User: What surface does this 82-residue minibinder cover on its target, a DinB-like domain-containing protein from Flavobacteriales?

Target, possibly one domain of the protein: MTEAQILSRQLDKARELTRWYLSLMKTCDPYKTFEFDGKRFNSVIWEVGHLAMSENFLVNYLTYGPATKEDWFKQFAMGGDNKVTEEYPDFKEVLNSFKQIHNSTIEHINSLTDQDLDKPTKKEFNVADIKTVRDVIIHAIRHESIHTGHLGWLCKLHGVKSV

Starting binder: SIEEKIEELFEMLNDGKATLEELEEFLEEIEEEFAELKEEAERSGSSEEEDAEIEEIEVDIGVLEFMYAIRKAGKSSFSFLF

Folding the sequences together gives this model.
Amino acid sequence: MTEAQILSRQLDKARELTRWYLSLMKTCDPYKTFEFDGKRFNSVIWEVGHLAMSENFLVNYLTYGPATKEDWFKQFAMGGDNKVTEEYPDFKEVLNSFKQIHNSTIEHINSLTDQDLDKPTKKEFNVADIKTVRDVIIHAIRHESIHTGHLGWLCKLHGVKSV
Amino acid sequence: SIEEKIEELFEMLNDGKATLEELEEFLEEIEEEFAELKEEAERSGSSEEEDAEIEEIEVDIGVLEFMYAIRKAGKSSFSFLF
Repeated sequence: MTEAQILSRQLDKARELTRWYLSLMKTCDPYKTFEFDGKRFNSVIWEVGHLAMSENFLVNYLTYGPATKEDWFKQFAMGGDNKVTEEYPDFKEVLNSFKQIHNSTIEHINSLTDQDLDKPTKKEFNVADIKTVRDVIIHAIRHESIHTGHLGWLCKLHGVKSV
Repeated sequence: SIEEKIEELFEMLNDGKATLEELEEFLEEIEEEFAELKEEAERSGSSEEEDAEIEEIEVDIGVLEFMYAIRKAGKSSFSFLF
């Protein structure tokens, strides 16, 4: 396997657990928010939308891949209040984008050469100290796993018995 | 051009010298200019090449919005992994 194929496999393996948790919550309300000690935890739709938006912009865009834009992306950016509003999109729409973007991401990463991985990102991204295409993909793997952990807790909060 | 303004805002977001208010105002200016560009394309019709160029600009603006949101959140948190 090439380095790019190893990286794409790692990202896709992280997504397998994400998909598993989502499947366990398919009958749960994806808009439900939970609060503890005055703090709101992210909803299922926020976590899914955030992963879709982040993968699109951090991975596909910065690695010279096929990036798109949805009007709802900005609702799931870091720093929001994570409160569900009537402006939230339909969860089925968000989930479809989440799946389609990931398929495009994996196909794109698998096409990358070692020389491509060494390239600087398409735009400088000093906020996260990411320099190369390789760095972005490594970050994406870590980022997925963090949000997978959030979904595991959401399973518990929703009362899913198998977690 | 709108492309030149987009590149300028990318630089401003990365160098950290502009205030959040200045960044927001410039982003809003770019968004308004893009809305006008889309309206003109609809009125006069557009080719497949022009549609593709408009989509590229739209994605670039989406990235600027994303980076602005991270910058805004980064001032209230030590986490920049999200």

Expert: It covers a largely hydrophobic patch formed by the target's helical residues M53, F57, L58 and Y61 and loop residues M78, F125 and V127. Binder helix 3 lies across it, helix 1 meets the target loop from K123 to N126, and the binder's tail reaches target H139 and R142. All structures and binding changes here are computed predictions, not laboratory measurements. Each step modifies the current lead, initially the starting binder.

User: What do V63->I, I70->T and A73->E do in helix 3?

Expert: The predicted effect is negative. Binder V63 touches target F57 and Y61, while isoleucine keeps only F57. T70 gives up target F125 and V127, and E73 stays against target M78. Poorer hydrophobic coverage is a plausible cause.

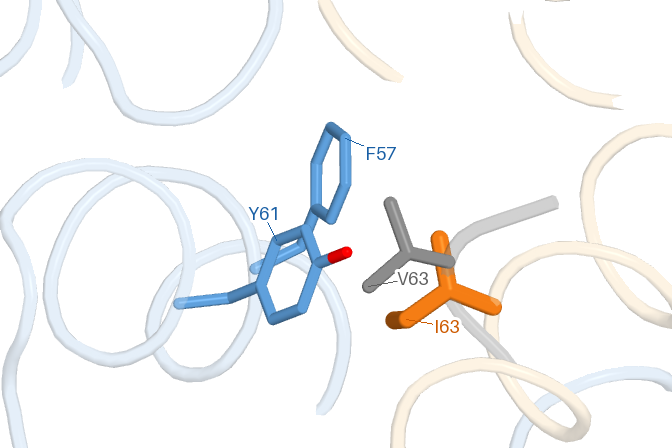
V63->I beside target F57 and Y61, with the old side chain gray, the new one orange and target residues blue. Here and below, any dashes link polar atoms that lie close in one sampled model; only those that persist from model to model count as bonds in the text.

User: How about N14->K, D60->Y and A73->Q?

Expert: That design ranks far lower. In helix 1, N14 hydrogen-bonds to the backbone of target E124 and N126, whereas lysine forms a salt bridge with E124. Y60 in helix 3 trades a hydrogen bond to target Y61 for one to K123, and Q73 retains target M78. The new polar contacts apparently cannot replace the old.

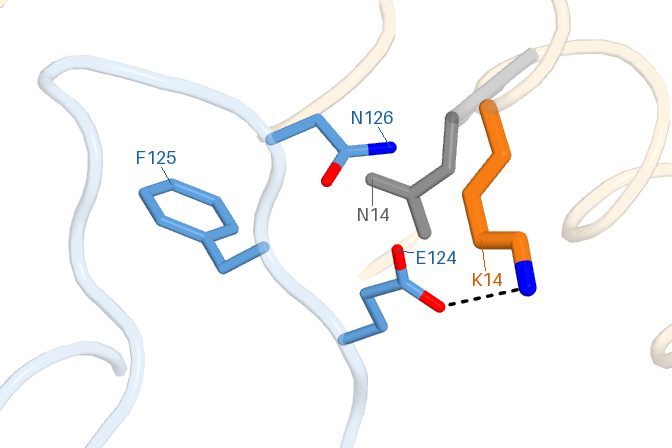
N14->K with target E124, F125 and N126.

User: And F10->Y with A69->N?

Expert: The pair is expected to hurt. Either ring at position 10 in helix 1 rests on target K123. In helix 3, A69 grazes target A77 and M78, while asparagine settles against A77. These contacts do not explain the drop.

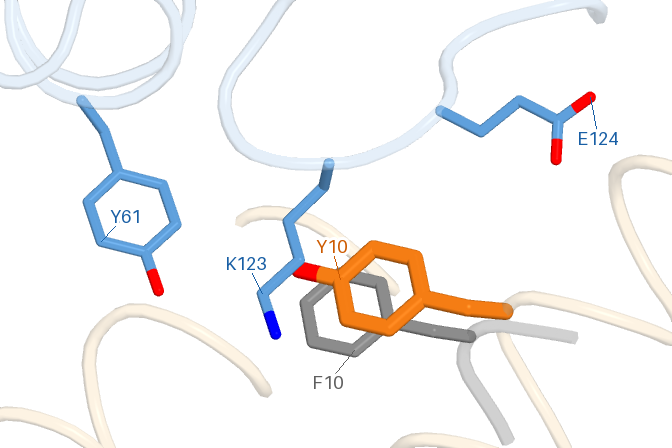
F10->Y with target Y61, K123 and E124.

User: What if the step is F10->E and A73->V?

Expert: It is predicted to weaken binding. E10 gains a salt bridge to target K123, but binder E7 loses its own, so the charge pairing may simply move. V73 adds target G79 to its M78 contact, and binder N14 loses its bond to the target N126 backbone.

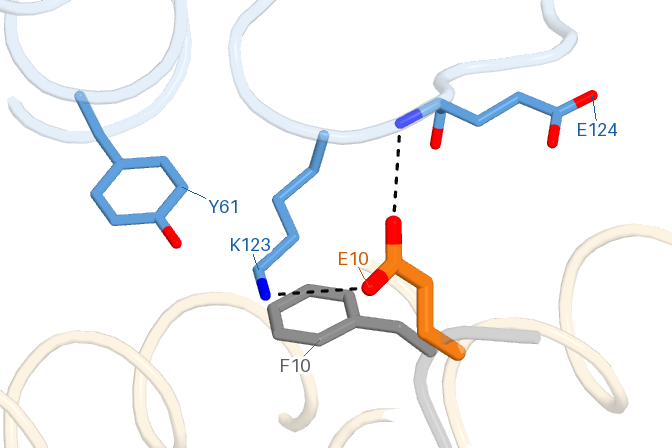
F10->E near target Y61, K123 and E124.

User: What about F10->Y and A69->N together with R43->E?

Expert: This also ranks below the current lead. Position 43 in helix 2 has no lasting target contact with either charge. Y10 and N69 again meet target K123 and A77, respectively, while binder F66 loses target F57, a possible cost.

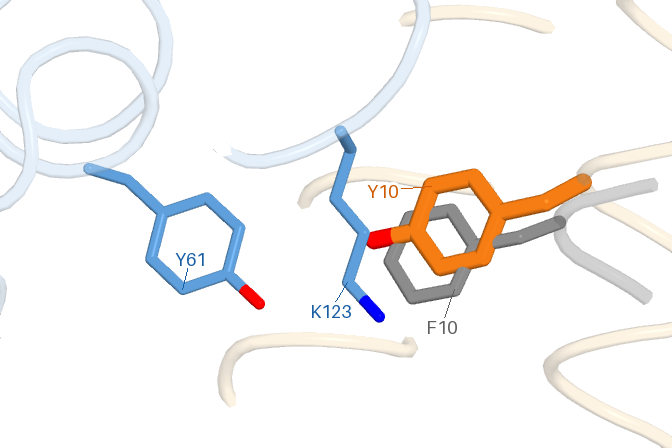
F10->Y beside target Y61 and K123.

User: How do F10->W and G62->V fare?

Expert: They are predicted to be strongly deleterious. Tryptophan keeps target K123, reaches F57 and Y61, and bonds to the E124 backbone. In helix 3, G62 skims target F57 and K69, whereas valine meets F73. Binder N14 loses its hydrogen bonds with target N126, suggesting that the added bulk disturbs the fit.

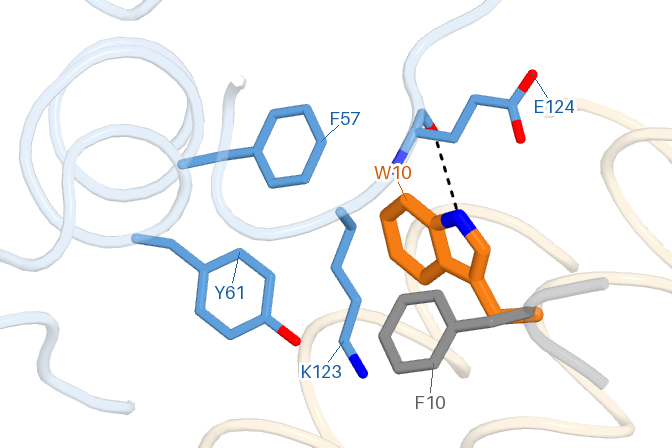
F10->W among target F57, Y61, K123 and E124.

User: What follows from N14->Q and M67->Q?

Expert: The predicted effect is strongly negative. Q14 still touches target E124 but loses the hydrogen bonds to that loop, perhaps because its amide sits one carbon farther out. In helix 3, polar Q67 gives up methionine's hydrophobic contact with target F125. Either loss could matter.

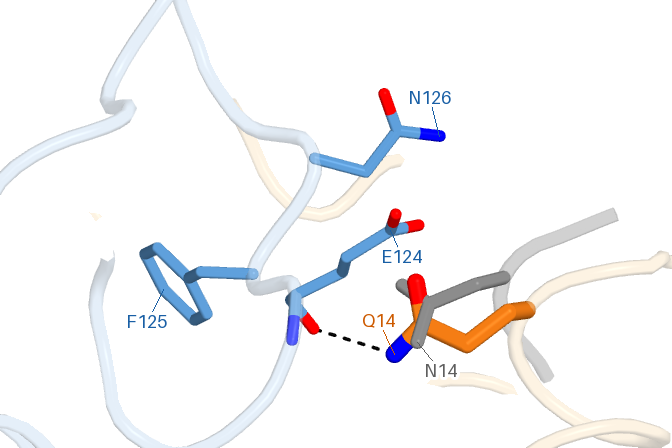
N14->Q alongside target E124, F125 and N126.

User: And V63->P, A69->I and F82->L?

Expert: The design ranks lower. P63 retains target F57 and Y61, and I69 sits closer against target A77 and M78. In the tail, L82 exchanges contact with target M78 for a bond from its backbone to target H147. Binder F66 loses target L58 and F125, possibly because proline strains helix 3.

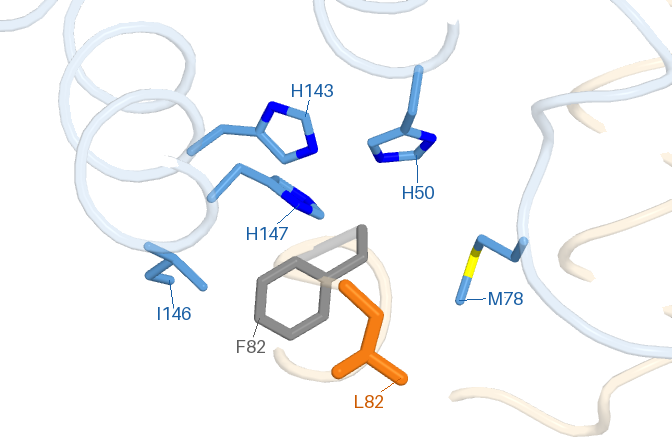
F82->L with target H50, M78, H143, I146 and H147.

User: What happens with E58->S and L81->D?

Expert: This step is predicted to strengthen binding, and the design becomes the current lead. E58 in helix 3 lies against target K69 but also near the negative D71, so a small neutral serine may relieve repulsion. In the tail, L81 leans on target H139 and R142, whereas D81 uses its backbone to hydrogen-bond with target H50 and H147. Binder F82 also gains target F125 and H139. Neither substitution can be credited alone.

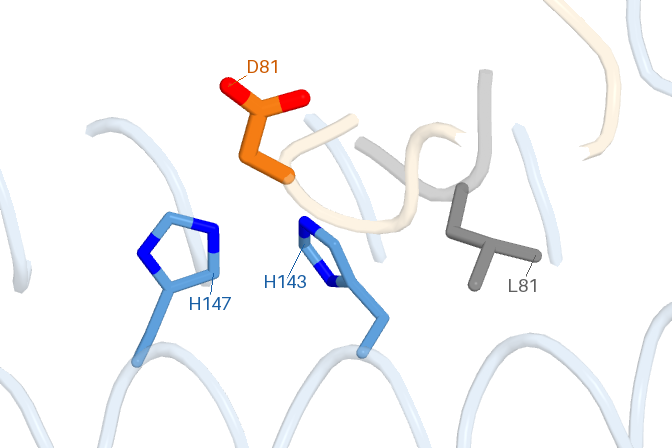
L81->D near target H143 and H147, with the old binder laid onto the new pose.

User: How does that lead respond to F10->Q, A69->V and F80->L?

Expert: They are expected to hurt considerably. They remove the rings touching target K123 and I146, at positions 10 and 80 respectively, and enlarge residue 69 near target A77 and M78. The variant cannot be placed reliably, so its contacts are unknown.

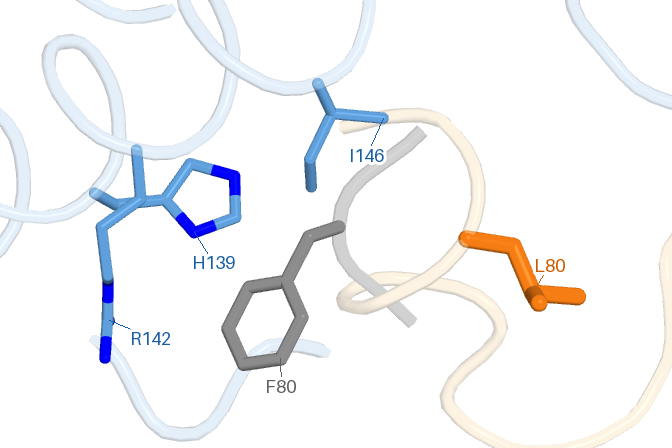
F80->L near target H139, R142 and I146, with the variant laid onto the earlier design's pose.

User: What about F10->T, V59->T and F82->Y?

Expert: Binding is predicted to weaken. T10 keeps target K123, and T59 in helix 3 keeps target Y61, A67 and T68. F82 nestles among target M78, F125, A128 and H139, but tyrosine only brushes H50, M78 and H147. Binder D81 also loses its bond to target H50, so a looser tail may contribute.

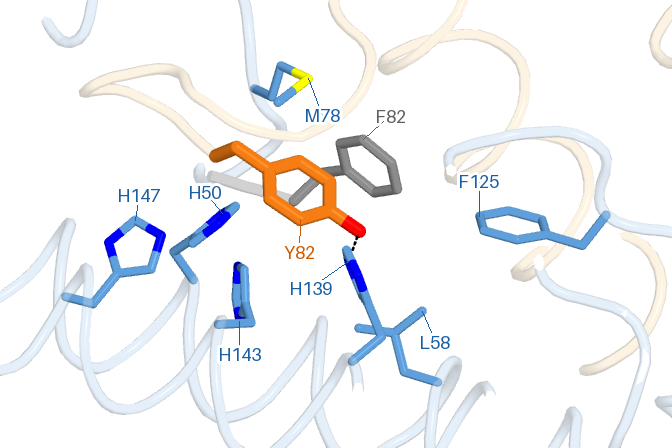
F82->Y amid target H50, M78, F125, H139 and H147.

User: And F10->W, E55->F and V63->I?

Expert: That combination ranks far lower. In helix 3, F55 firms up a faint contact with target T68, and I63 keeps target F57 and Y61. W10 again reaches target F57 and the E124 backbone, and binder N14 again loses its bonds with target N126. The repetition suggests that tryptophan interferes with N14.

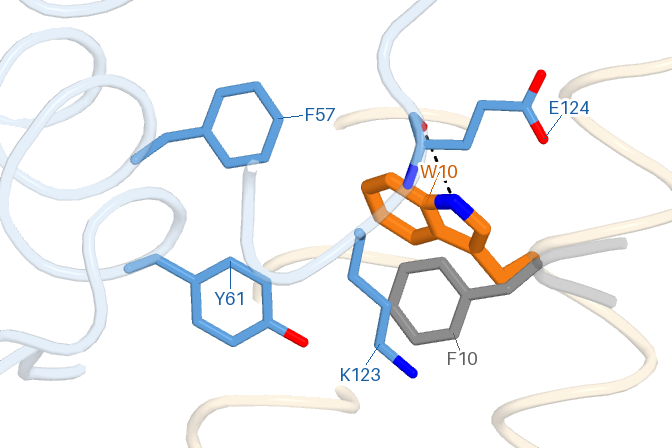
F10->W with target F57, Y61, K123 and E124.

User: What do V59->T and G62->I do?

Expert: Their predicted effect is sharply negative. T59 keeps target Y61 but trades A67 and T68 for F57. I62 presses on that same F57, which glycine only skims, and binder F82 loses its backbone bonds to target H139 and H143. A side chain at 62 may alter how helix 3 sits.

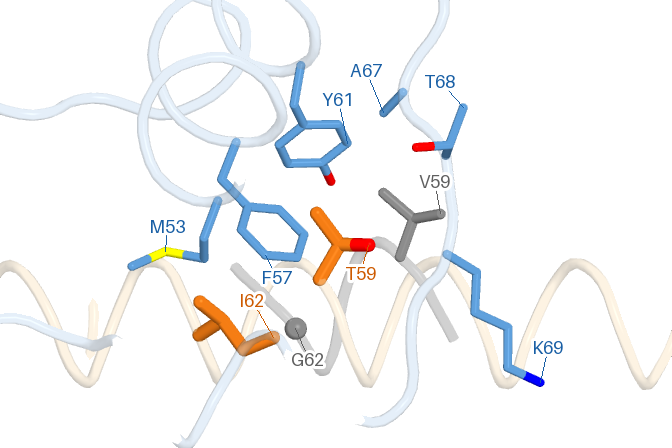
V59->T and G62->I with target F57, Y61, A67, T68 and K69.

User: How about V59->I, V63->F and A69->G?

Expert: These are predicted to be beneficial, and all three join the current lead. I59 preserves valine's contacts with target Y61, A67 and T68. F63 keeps target F57 and Y61 and extends to L62, K123 and F125, while G69 lightly touches target M78 and G79. A ring bridging the target's helix and loop is an attractive explanation, though no variant isolates it.

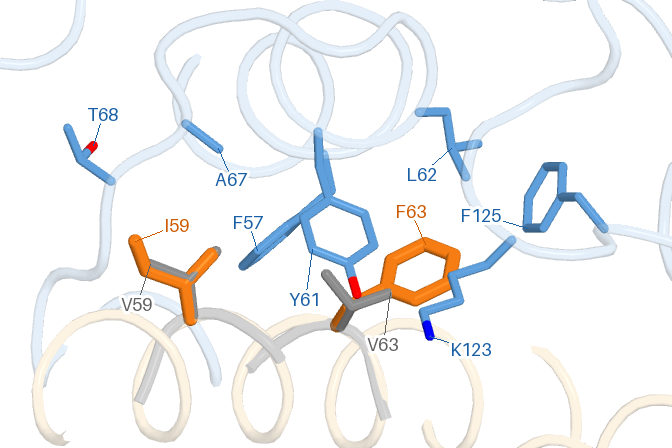
V59->I and V63->F with target F57, Y61, L62, A67, T68, K123 and F125.

User: What comes of N14->K with G62->D?

Expert: They are predicted to weaken binding greatly. Lysine replaces the amide bonded to the backbone of target E124 and N126, and aspartate introduces charge near target F57. No dependable bound arrangement emerges, so the cause remains uncertain.

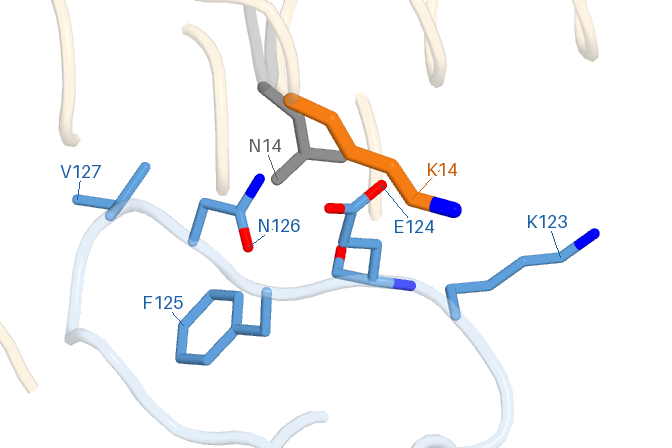
N14->K by target K123 through V127, with the variant laid onto the earlier design's pose.

User: And F34->L with S44->E?

Expert: The pair is predicted to be neutral, so the current lead stays. Neither helix 2 position holds a consistent target contact before or after. Binder N14 loses its bond to the target N126 backbone without evident cost.

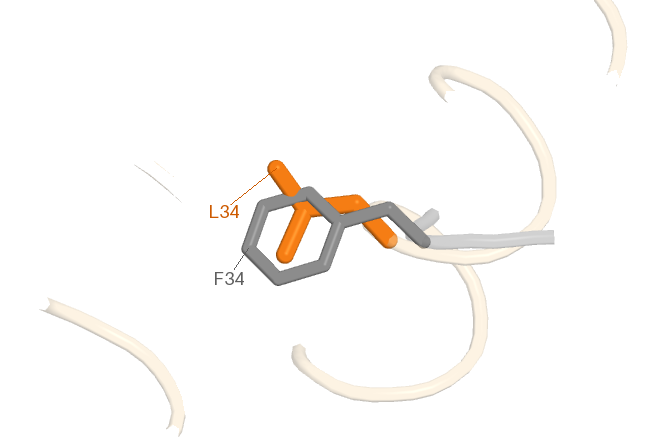
F34->L, with no target residue close enough to draw.

User: What about A18->S, E24->K and K38->Q?

Expert: The design ranks about the same and is not carried forward. Loop position 18 and helix 2 positions 24 and 38 start without stable target contacts, and only K24 comes to graze the target, at its D81.

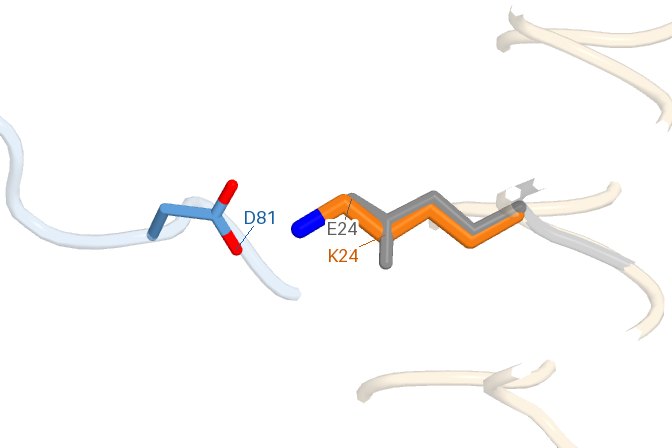
E24->K near target D81.

User: How do I59->S, F66->S and F82->N fare?

Expert: They are expected to hurt severely. S59 retains only target Y61. In helix 3, F66 covers target M53, S54, F57, L58 and F125, while serine meets M53, F57 and F73. N82 loses steady contact with the target, and the binder shifts position, probably because so much hydrophobic bulk disappears together.

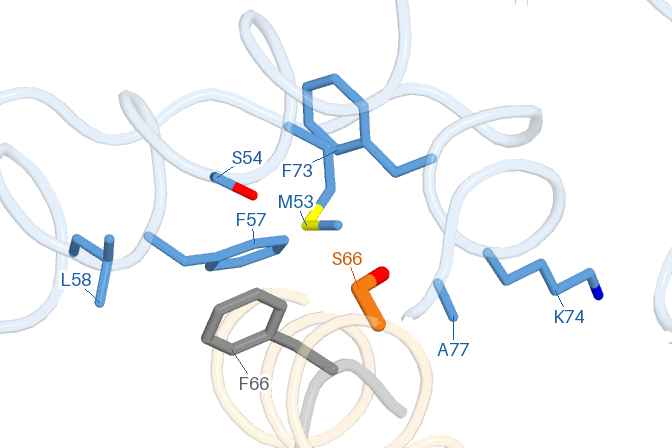
F66->S among target M53, S54, F57, L58 and F73.

User: Which design comes out best overall?

Expert: The one carrying E58->S, V59->I, V63->F, A69->G and L81->D. It ranks far above the start, and its interface is predicted with confidence.

Its sequence is: SIEEKIEELFEMLNDGKATLEELEEFLEEIEEEFAELKEEAERSGSSEEEDAEIEEISIDIGFLEFMYGIRKAGKSSFSFDF

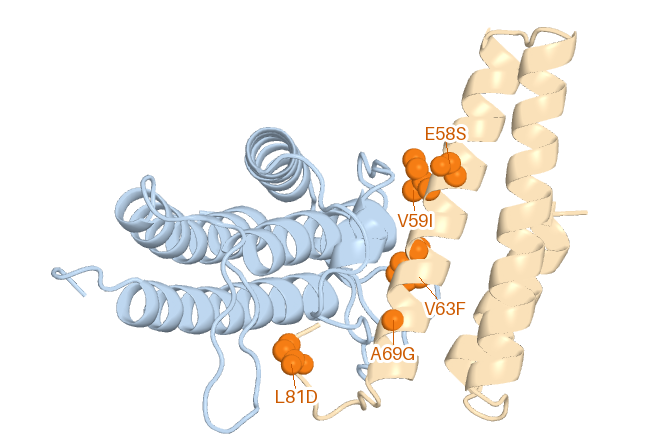
The final complex, with the target pale blue, the binder pale orange and side chains that differ from the start as orange spheres.

User: So what does this target want from a binder?

Expert: The predictions favor a hydrophobic face on helix 3: isoleucine at 59, phenylalanines at 63 and 66 against target F57 and F125, and M67 and I70 along the target's F125 loop. Around it, they favor binder N14 bonding to that loop's backbone, D60 bonding to target Y61, E7 and F10 against target K123, and a small neutral residue at 58. In the tail, they favor D81, with its backbone toward the target's histidines, and phenylalanine at 82.

Because substitutions come in groups, rules for single positions are inferences. Still, the predictions argue against replacing binder F10, lengthening N14, adding a side chain at G62, enlarging residue 69 beyond alanine, or making the hydrophobic anchors polar.